Client: The target is a DUF1257 domain-containing protein from Chloroflexota, possibly just one domain of it. The site takes in its amino terminus and nearby strands and loops, and the binder is an antibody Fv.

Target: MSKFVRIKTELRDLRILKQVLDDLKLNYQENQRYTHRWSGFSGEVALLVQTKGATFAFRPTPEGAYEAIGDDMQLKAVQTHLNAIQQRYAYHKVLEEAQAAGFALVEERTDREGVIRLTVRRWA

Starting binder: VH: QVQLVQSGAEVKKPGSSVKVSCKASGYTSSDAYISWVRQAPGQGLEYLGIILPEFDATNYNEKFKGRVTITADKSTSTAYMELSSLRSEDTAVYYCARYEFDAETGRRSIGVWGQGTMVTVSS VL: DVVMTQSPLSLPVTLGQPASISCRSSQSLLDGNGDTYLYWFQQRPGQSPRRLIYEVSNRASGVPDRFSGSGSGTDFTLKISRVEAEDVGVYYCMQGIQPPITFGQGTKLEIK

Here is the predicted structure of the unmutated complex.
């Protein structure tokens, strides 16, 4: 019997989260109903993500961040996706802050350890 | 330590309903499932359904869907199972059981059973 | 539904001798994390079932070390190394991989 799991995140910007899912080529649907088989939980979610190894979803919390929800029988796959999602989300947040401060992206590369490195330069 | 105390034995007529209570005492986790299992005299164990009290979420064995209703009252730490349209075949001991998730070990188990409630359906 | 089949259904045993109970599932009880959802319960005469073994081989608190569980996939075994008088009762295997929860038919252990 599996546990219905809720995973706290710091993902707050839905627009950026959708960009991240697109970047990672993860299939998702908006404004769907998530159902957890064992508990019978059913609720509306902002994003429903379906992969070969996992189905999980994002829904808003009162604190303004999104929480990930899913089934603990798939937790290893969910955590793997969440790690990638959070890394790419952080990349987009840094890029937006740089652009707002008058910087432009000059170079982007990912090292062998998966660390994203950005080179920016000032517009003016 | 957790204990589950169930309501007393009941004698019912065919076509009526029965509602069995299951009160948890001691430390309880809000993410624990409460399940219901019955045992007809001289027979094995049969699953009825489950509730996750935090979300009032339920899952029923399809065999009993439409006749079984499982509810919980979080303020009293009590779960309820109601079985309607009773038949003589529903004569059984009804158990509640607590399914827990041990975060430290990552293991999952049904750990605690209630004492059972005998329900006798006779005309 | 996952069918759980126990063997034997009746098990007379001499005090101090070993006992072995087989449980087979109609499909794998292994999940995507590598966890196996097979459980054993003991029901002494006139009592509620009690947890013996969870997730194939883990003894519950208060269960003597003469009880051991083993197996994988669809085939599982409960062993008692030396049967004592207090071991009389019915033993059930249970699966928790998918709803509904299902039990084996039970194995009645008796002292002969």
């Amino acid at each position: 019997m599996s546990k219905f799991v809720r995973i706290k995140t710091e993902l707050r910007d839905l627009r950026i989260l959708k960009q991240v899912l697109d970047d990672l080529k993860l299939n998702y649907q908006e404004n769907q109903r998530y159902t957890h088989r064992w508990s019978g939980f059913s609720g509306e979610v902002a994003l429903l993500v379906q992969t070969k190894g996992a189905t999980f979803a994002f829904r808003p919390t009162p604190e303004g961040a999104y929480e990930a929800i899913g089934d603990d029988m798939q937790l290893k796959a969910v955590q793997t996706h969440l790690n990638a999602i959070q890394q790419r989300y952080a990349y987009h947040k840094v890029l937006e802050e740089a652009q707002a401060a008058g910087f432009a992206l000059v170079e982007e590369r990912t090292d062998r350890e998966g660390v994203i490195r950005l080179t920016v330069r000032r517009w003016a | 330590q957790v204990q589950l105390v169930q309501s007393g034995a009941e004698v019912k007529k065919p076509g009526s309903s029965v509602k069995v209570s299951c009160k948890a005492s001691g430390y309880t986790s809000s993410d624990a499932y409460i399940s219901w299992v019955r045992q007809a005299p001289g027979q094995g164990l049969e699953y009825l359904g489950i509730i996750l009290p935090e979300f009032d979420a339920t899952n029923y064995n399809e065999k009993f869907k439409g006749r079984v209703t499982i509810t919980a009252d979080k303020s009293t730490s009590t779960a309820y199972m109601e079985l309607s349209s009773l038949r003589s075949e529903d004569t059984a001991v009804y158990y509640c059981a607590r399914y827990e998730f041990d975060a430290e070990t990552g293991r999952r188990s049904i750990g605690v059973w209630g004492q059972g409630t005998m329900v006798t359906v006779s005309s | 539904d996952v069918v759980m089949t126990q063997s034997p259904l009746s098990l007379p045993v001499t005090l101090g001798q070993p006992a072995s109970i087989s449980c087979r599932s109609s499909q794998s009880l292994l999940d995507g994390n590598g966890d196996t959802y097979l459980y054993w319960f003991q029901q002494r005469p006139g009592q509620s079932p009690r947890r013996l073994i969870y997730e194939v081989s883990n003894r519950a608190s208060g269960v003597p070390d003469r009880f051991s569980g083993s197996g994988s996939g669809t085939d599982f075994t409960l062993k008692i190394s030396r049967v004592e008088a207090e071991d009389v009762g019915v033993y059930y295997c249970m699966q928790g991989i998918q709803p509904p929860i299902t039990f084996g038919q039970g194995t009645k252990l008796e002292i002969k």

Consultant: The structures and outcomes here are all computed rather than measured, with each effect resting on how a prediction model scores the interface. Numbering runs sequentially along each chain. Residues marked heavy or light are the binder's, and the rest are the target's.

Client: What happens with heavy Ile50 to Trp, heavy Asn59 to Trp and heavy Tyr99 to Met?

Consultant: That mutant scores far below the start, our running best. Originally, heavy Ile50 and heavy Tyr99 lie against Met1, the tyrosine also hydrogen bonding to its backbone, while heavy Asn59 bonds to the Arg37 backbone. Two tryptophans may crowd this area, but the mutant has no reliable placement to confirm it.

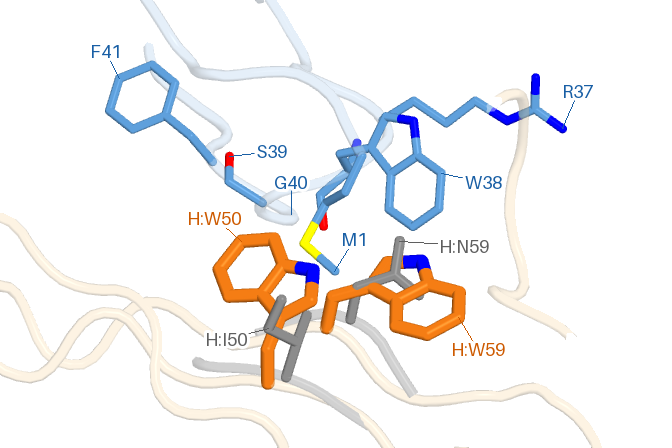
Heavy Ile50 to Trp and heavy Asn59 to Trp near Met1 and Arg37, with old side chains gray, new ones orange and target residues blue. In every panel, a dashed line is a polar contact in that particular model; only those that persist from model to model count as bonds in the text.

Client: And heavy Tyr33 to Leu with light Pro99 to Met?

Consultant: It scores far below the start. Heavy Tyr33 touches Met1 and Ser39 and hydrogen bonds to the backbone of Ser2 and Phe4, while light Pro99 rests on Arg37 and Trp38. The new contacts are uncertain, and neither edit can be blamed alone.

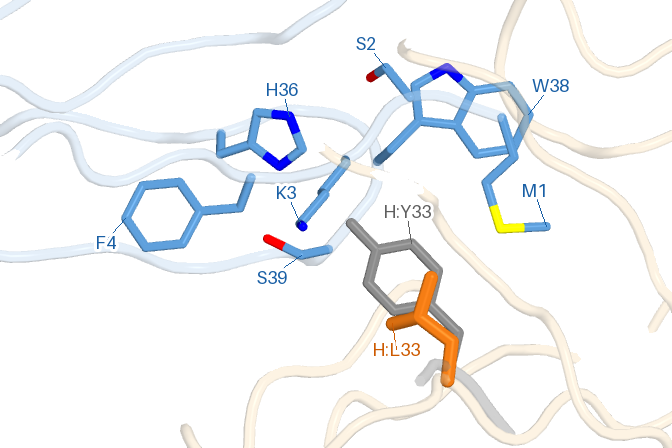
Heavy Tyr33 to Leu beside Met1, Ser2, Phe4 and Ser39.

Client: How about heavy Asn59 to Lys with light Pro99 to Tyr?

Consultant: This pair also scores far below the running best. Both original residues meet Arg37, so a lysine there might face charge repulsion. That is only an inference, since the complex is not dependably modelled.

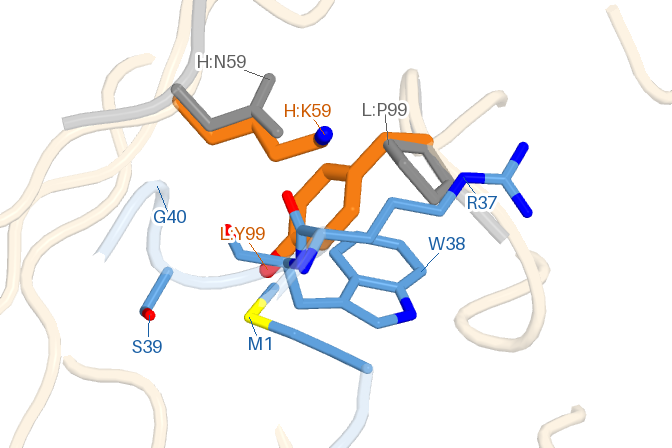
Light Pro99 to Tyr and heavy Asn59 to Lys around Arg37 and Trp38.

Client: What of heavy Tyr33 to Gln, heavy Tyr99 to Leu and light Tyr37 to Lys?

Consultant: Together they score below the start. They remove three aromatic rings that between them cover Met1, Ser39 and Met73. Lost packing is plausible, though where the replacements sit is unclear.

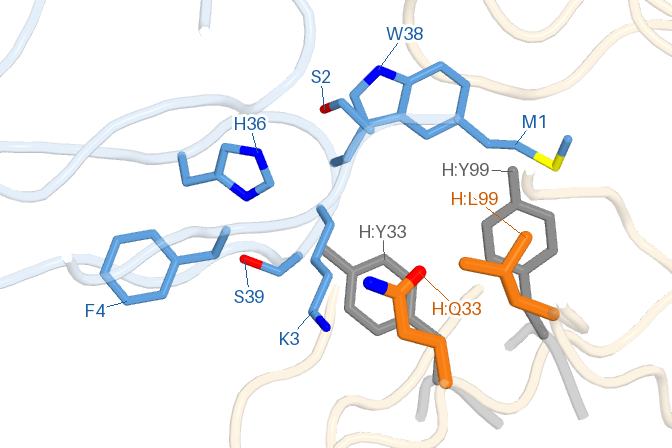
Heavy Tyr33 to Gln and heavy Tyr99 to Leu alongside Met1 through Phe4.

Client: Suppose we take heavy Glu54 to Tyr and light Gln98 to Ala?

Consultant: The score falls far below the running best. Heavy Glu54 forms a salt bridge with Arg6, which neutral tyrosine cannot keep, whereas light Gln98 only grazes Arg37 and Trp38. The missing charge may matter, but the edits are not separated and the mutant's position is unresolved.

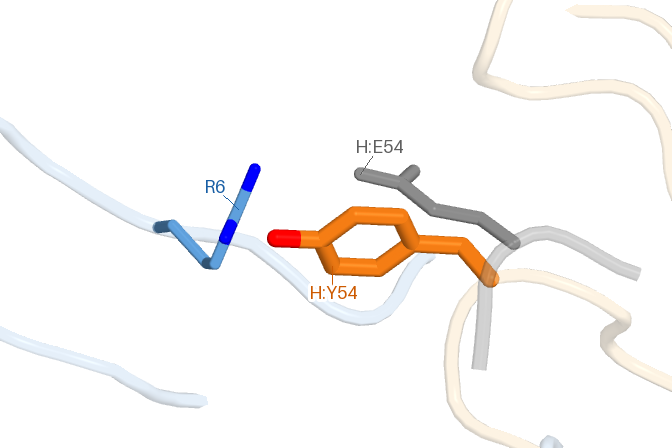
Heavy Glu54 to Tyr next to Arg6.

Client: What about heavy Phe55 to Met, light Tyr37 to Ala and light Ile101 to Trp?

Consultant: That combination scores far below the start. Heavy Phe55 nestles against Phe4, Arg6 and Phe41, light Tyr37 against Met73, and light Ile101 against Met1 and Trp38. Three packing surfaces change shape at once, with no trustworthy structure to say which matters.

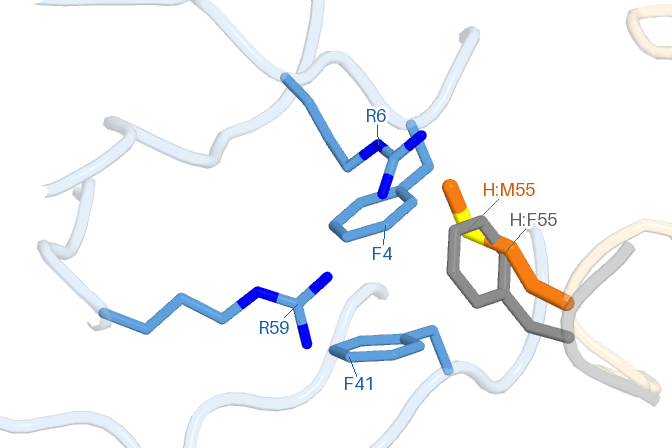
Heavy Phe55 to Met among Phe4, Arg6, Phe41 and Arg59.

Client: And heavy Tyr33 to Met, heavy Phe55 to Arg and light Gly32 to Pro?

Consultant: This mutant scores far below the start, which remains the running best. Heavy Tyr33 gives up its hydrogen bonding group, a positive charge replaces the ring beside Arg6, and proline constrains a loop that brushes Met73. Any of these could hurt, and the prediction settles on no clear arrangement.

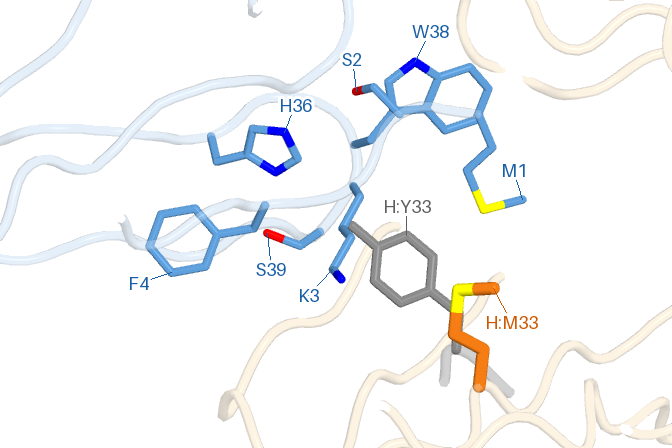
Heavy Tyr33 to Met near Met1, Ser2, Phe4 and Ser39.

Client: How do heavy Leu52 to Thr, light Pro99 to Phe and light Ile101 to Val fare?

Consultant: They score above the start, and all three carry forward. Heavy Thr52 keeps leucine's contact with Ser39 but not Phe4. Light Phe99 lies on Trp38 without proline's Arg37 contact, and light Val101 still meets Met1 and Trp38. Light Asn33 also gains a hydrogen bond to the Leu75 backbone. An aromatic partner with a smaller neighbour may suit Trp38, but the credit belongs to the set.

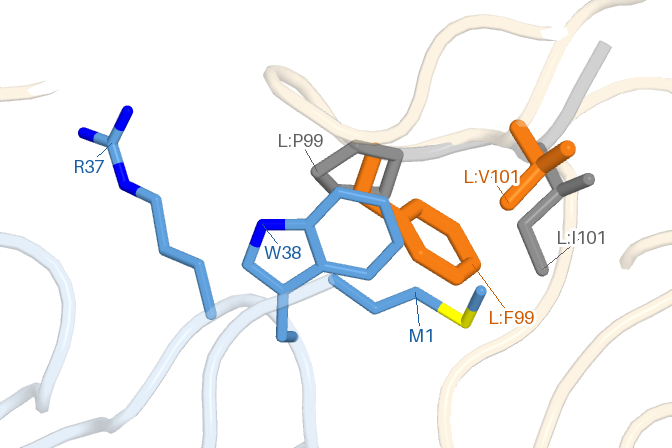
Light Ile101 to Val and light Pro99 to Phe by Met1, Arg37 and Trp38.

Client: On that design, what does heavy Tyr33 to Trp do?

Consultant: It scores below the running best. Tyrosine's hydrogen bonds to the Ser2 and Phe4 backbone give way to packing against Lys3, and heavy Asp31 loses its salt bridge to that lysine. The larger ring probably disturbs its surroundings.

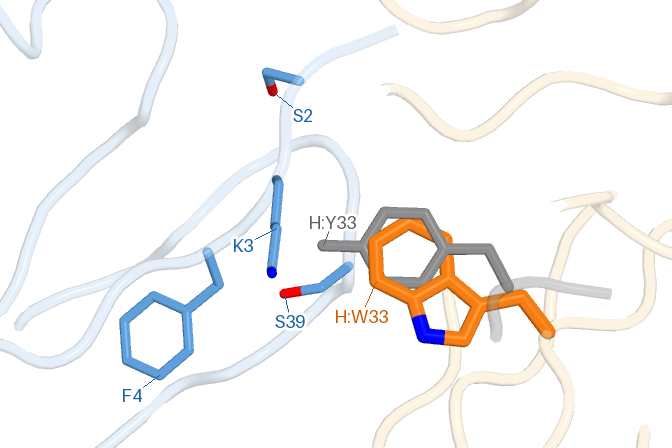
Heavy Tyr33 to Trp beside Ser2, Lys3 and Phe4.

Client: What about heavy Tyr33 to Phe, heavy Ser109 to Val and light Phe99 to Pro?

Consultant: That set scores below the running best too. Heavy Phe33 touches Ser2 and Lys3 but lacks tyrosine's hydrogen bonds. Heavy position 109 has no lasting target contact either way. The restored light Pro99 meets Arg37 as well as Trp38, and the light Ile97 backbone gains a bond to Trp38. These mixed changes single out no cause.

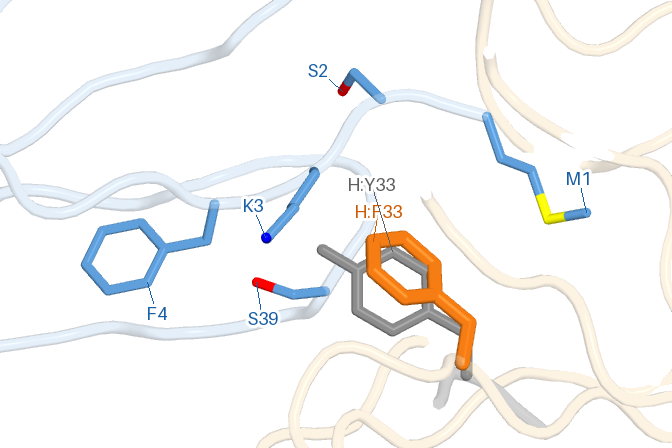
Heavy Tyr33 to Phe with Met1, Ser2, Lys3 and Phe4.

Client: And light Tyr37 to Gln alone?

Consultant: It scores above the running best and takes its place. Glutamine lies against Met73 as tyrosine does, and light Asn33 now touches Met73 too. Meanwhile, heavy Tyr33 loses its bond to Ser2, heavy Ala57 leaves Gly40, and light Ile97 leaves Met73. A slimmer polar side chain may let the loop settle better, though the contacts do not clearly explain the gain.

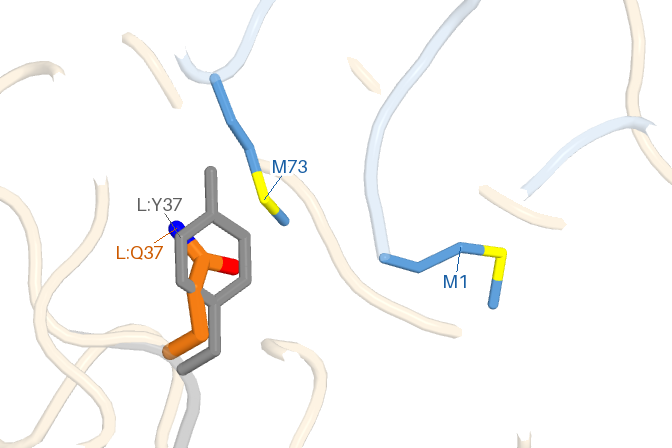
Light Tyr37 to Gln near Met1 and Met73.

Client: With that glutamine in place, what about just heavy Tyr33 to Phe?

Consultant: It scores about level with the running best, which stays unchanged. The ring still touches Lys3, the hydrogen bond to Phe4 disappears, and light Gln37 gains one to the Met1 backbone. The hydroxyl seems dispensable here, or its loss is offset.

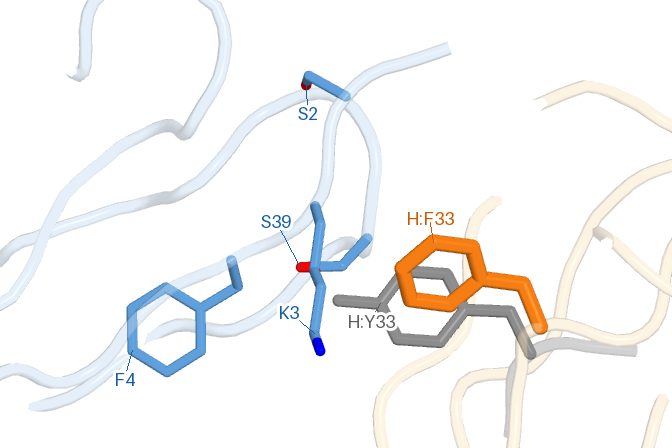
Heavy Tyr33 to Phe alongside Ser2, Lys3, Phe4 and Ser39.

Client: How does heavy Ala57 to Leu turn out?

Consultant: The mutant scores below the running best. Leucine reaches Ser39 in addition to Phe41, but heavy Thr58 loses its backbone hydrogen bond with Ser39, and heavy Glu54 its salt bridge with Arg6. The extra bulk may displace the loop.

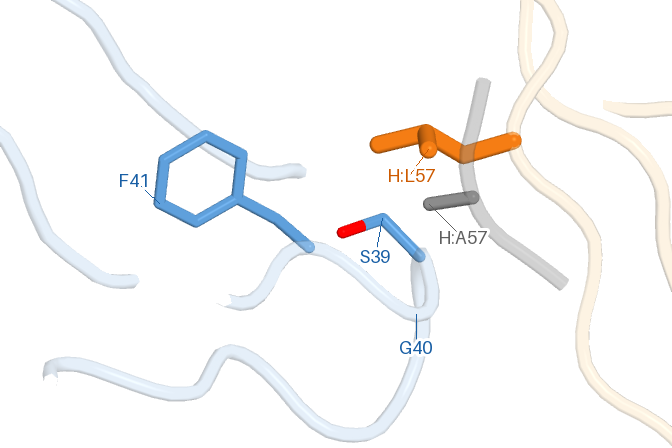
Heavy Ala57 to Leu by Ser39, Gly40 and Phe41.

Client: What comes of heavy Tyr33 to Gly with light Gly96 to Thr?

Consultant: This pair scores above the running best, and both are kept. Heavy Gly33 gives up tyrosine's contacts with Lys3 and Phe4 and only skims Met1. Light Thr96 trades glycine's backbone bond with Met1 for hydrogen bonds to Lys3 and, through its own backbone, Trp38. New packing joins heavy Ile50 to Trp38, heavy Thr52 to Ser2 and heavy Glu54 to Arg6, while heavy Asp31 lets go of Lys3 and heavy Thr58 of Ser39. Removing the ring may let the target's amino terminus resettle toward the threonine, but neither edit is tested alone.

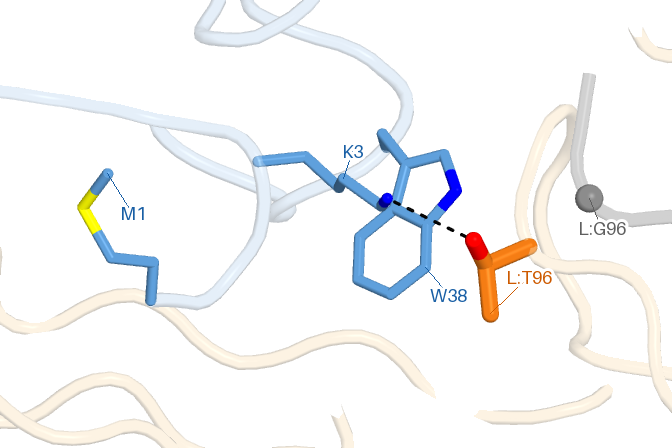
Light Gly96 to Thr among Met1, Lys3 and Trp38.

Client: Which design is best overall?

Consultant: That one, scoring far above the start with a confidently predicted interface. It carries heavy Tyr33 to Gly, heavy Leu52 to Thr, light Tyr37 to Gln, light Gly96 to Thr, light Pro99 to Phe and light Ile101 to Val.

Final binder: VH: QVQLVQSGAEVKKPGSSVKVSCKASGYTSSDAGISWVRQAPGQGLEYLGIITPEFDATNYNEKFKGRVTITADKSTSTAYMELSSLRSEDTAVYYCARYEFDAETGRRSIGVWGQGTMVTVSS VL: DVVMTQSPLSLPVTLGQPASISCRSSQSLLDGNGDTQLYWFQQRPGQSPRRLIYEVSNRASGVPDRFSGSGSGTDFTLKISRVEAEDVGVYYCMQTIQFPVTFGQGTKLEIK

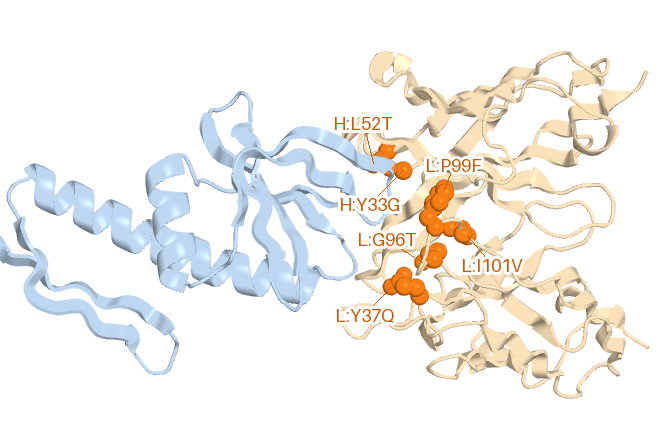
The whole final complex, with the target pale blue, the binder pale orange and side chains that differ from the start as orange spheres.

Client: So what does this target want from a binder?

Consultant: The predictions favor two hydrophobic patches with polar contacts around them. Aromatic heavy Phe55 sits among Phe4, Val5, Phe41 and Ile69, while light Phe99 and the aliphatic light Val101 and heavy Ile50 meet Trp38. Heavy Tyr99 covers Met1, and acidic heavy Glu54 pairs with Arg6. Neutral polar side chains supply hydrogen bonds: heavy Thr52 to Ser2, light Gln37 and light Thr96 to Lys3, heavy Asn59 to the Arg37 and Trp38 backbone, and light Asn33 to the backbone around Met73.

They disfavor added bulk in the form of Trp at heavy 33 or Leu at heavy 57, and support Gly at heavy 33 only alongside light Thr96. They also suggest leaving heavy Ile50, Glu54, Phe55, Asn59 and Tyr99 alone, although that evidence comes entirely from combined edits.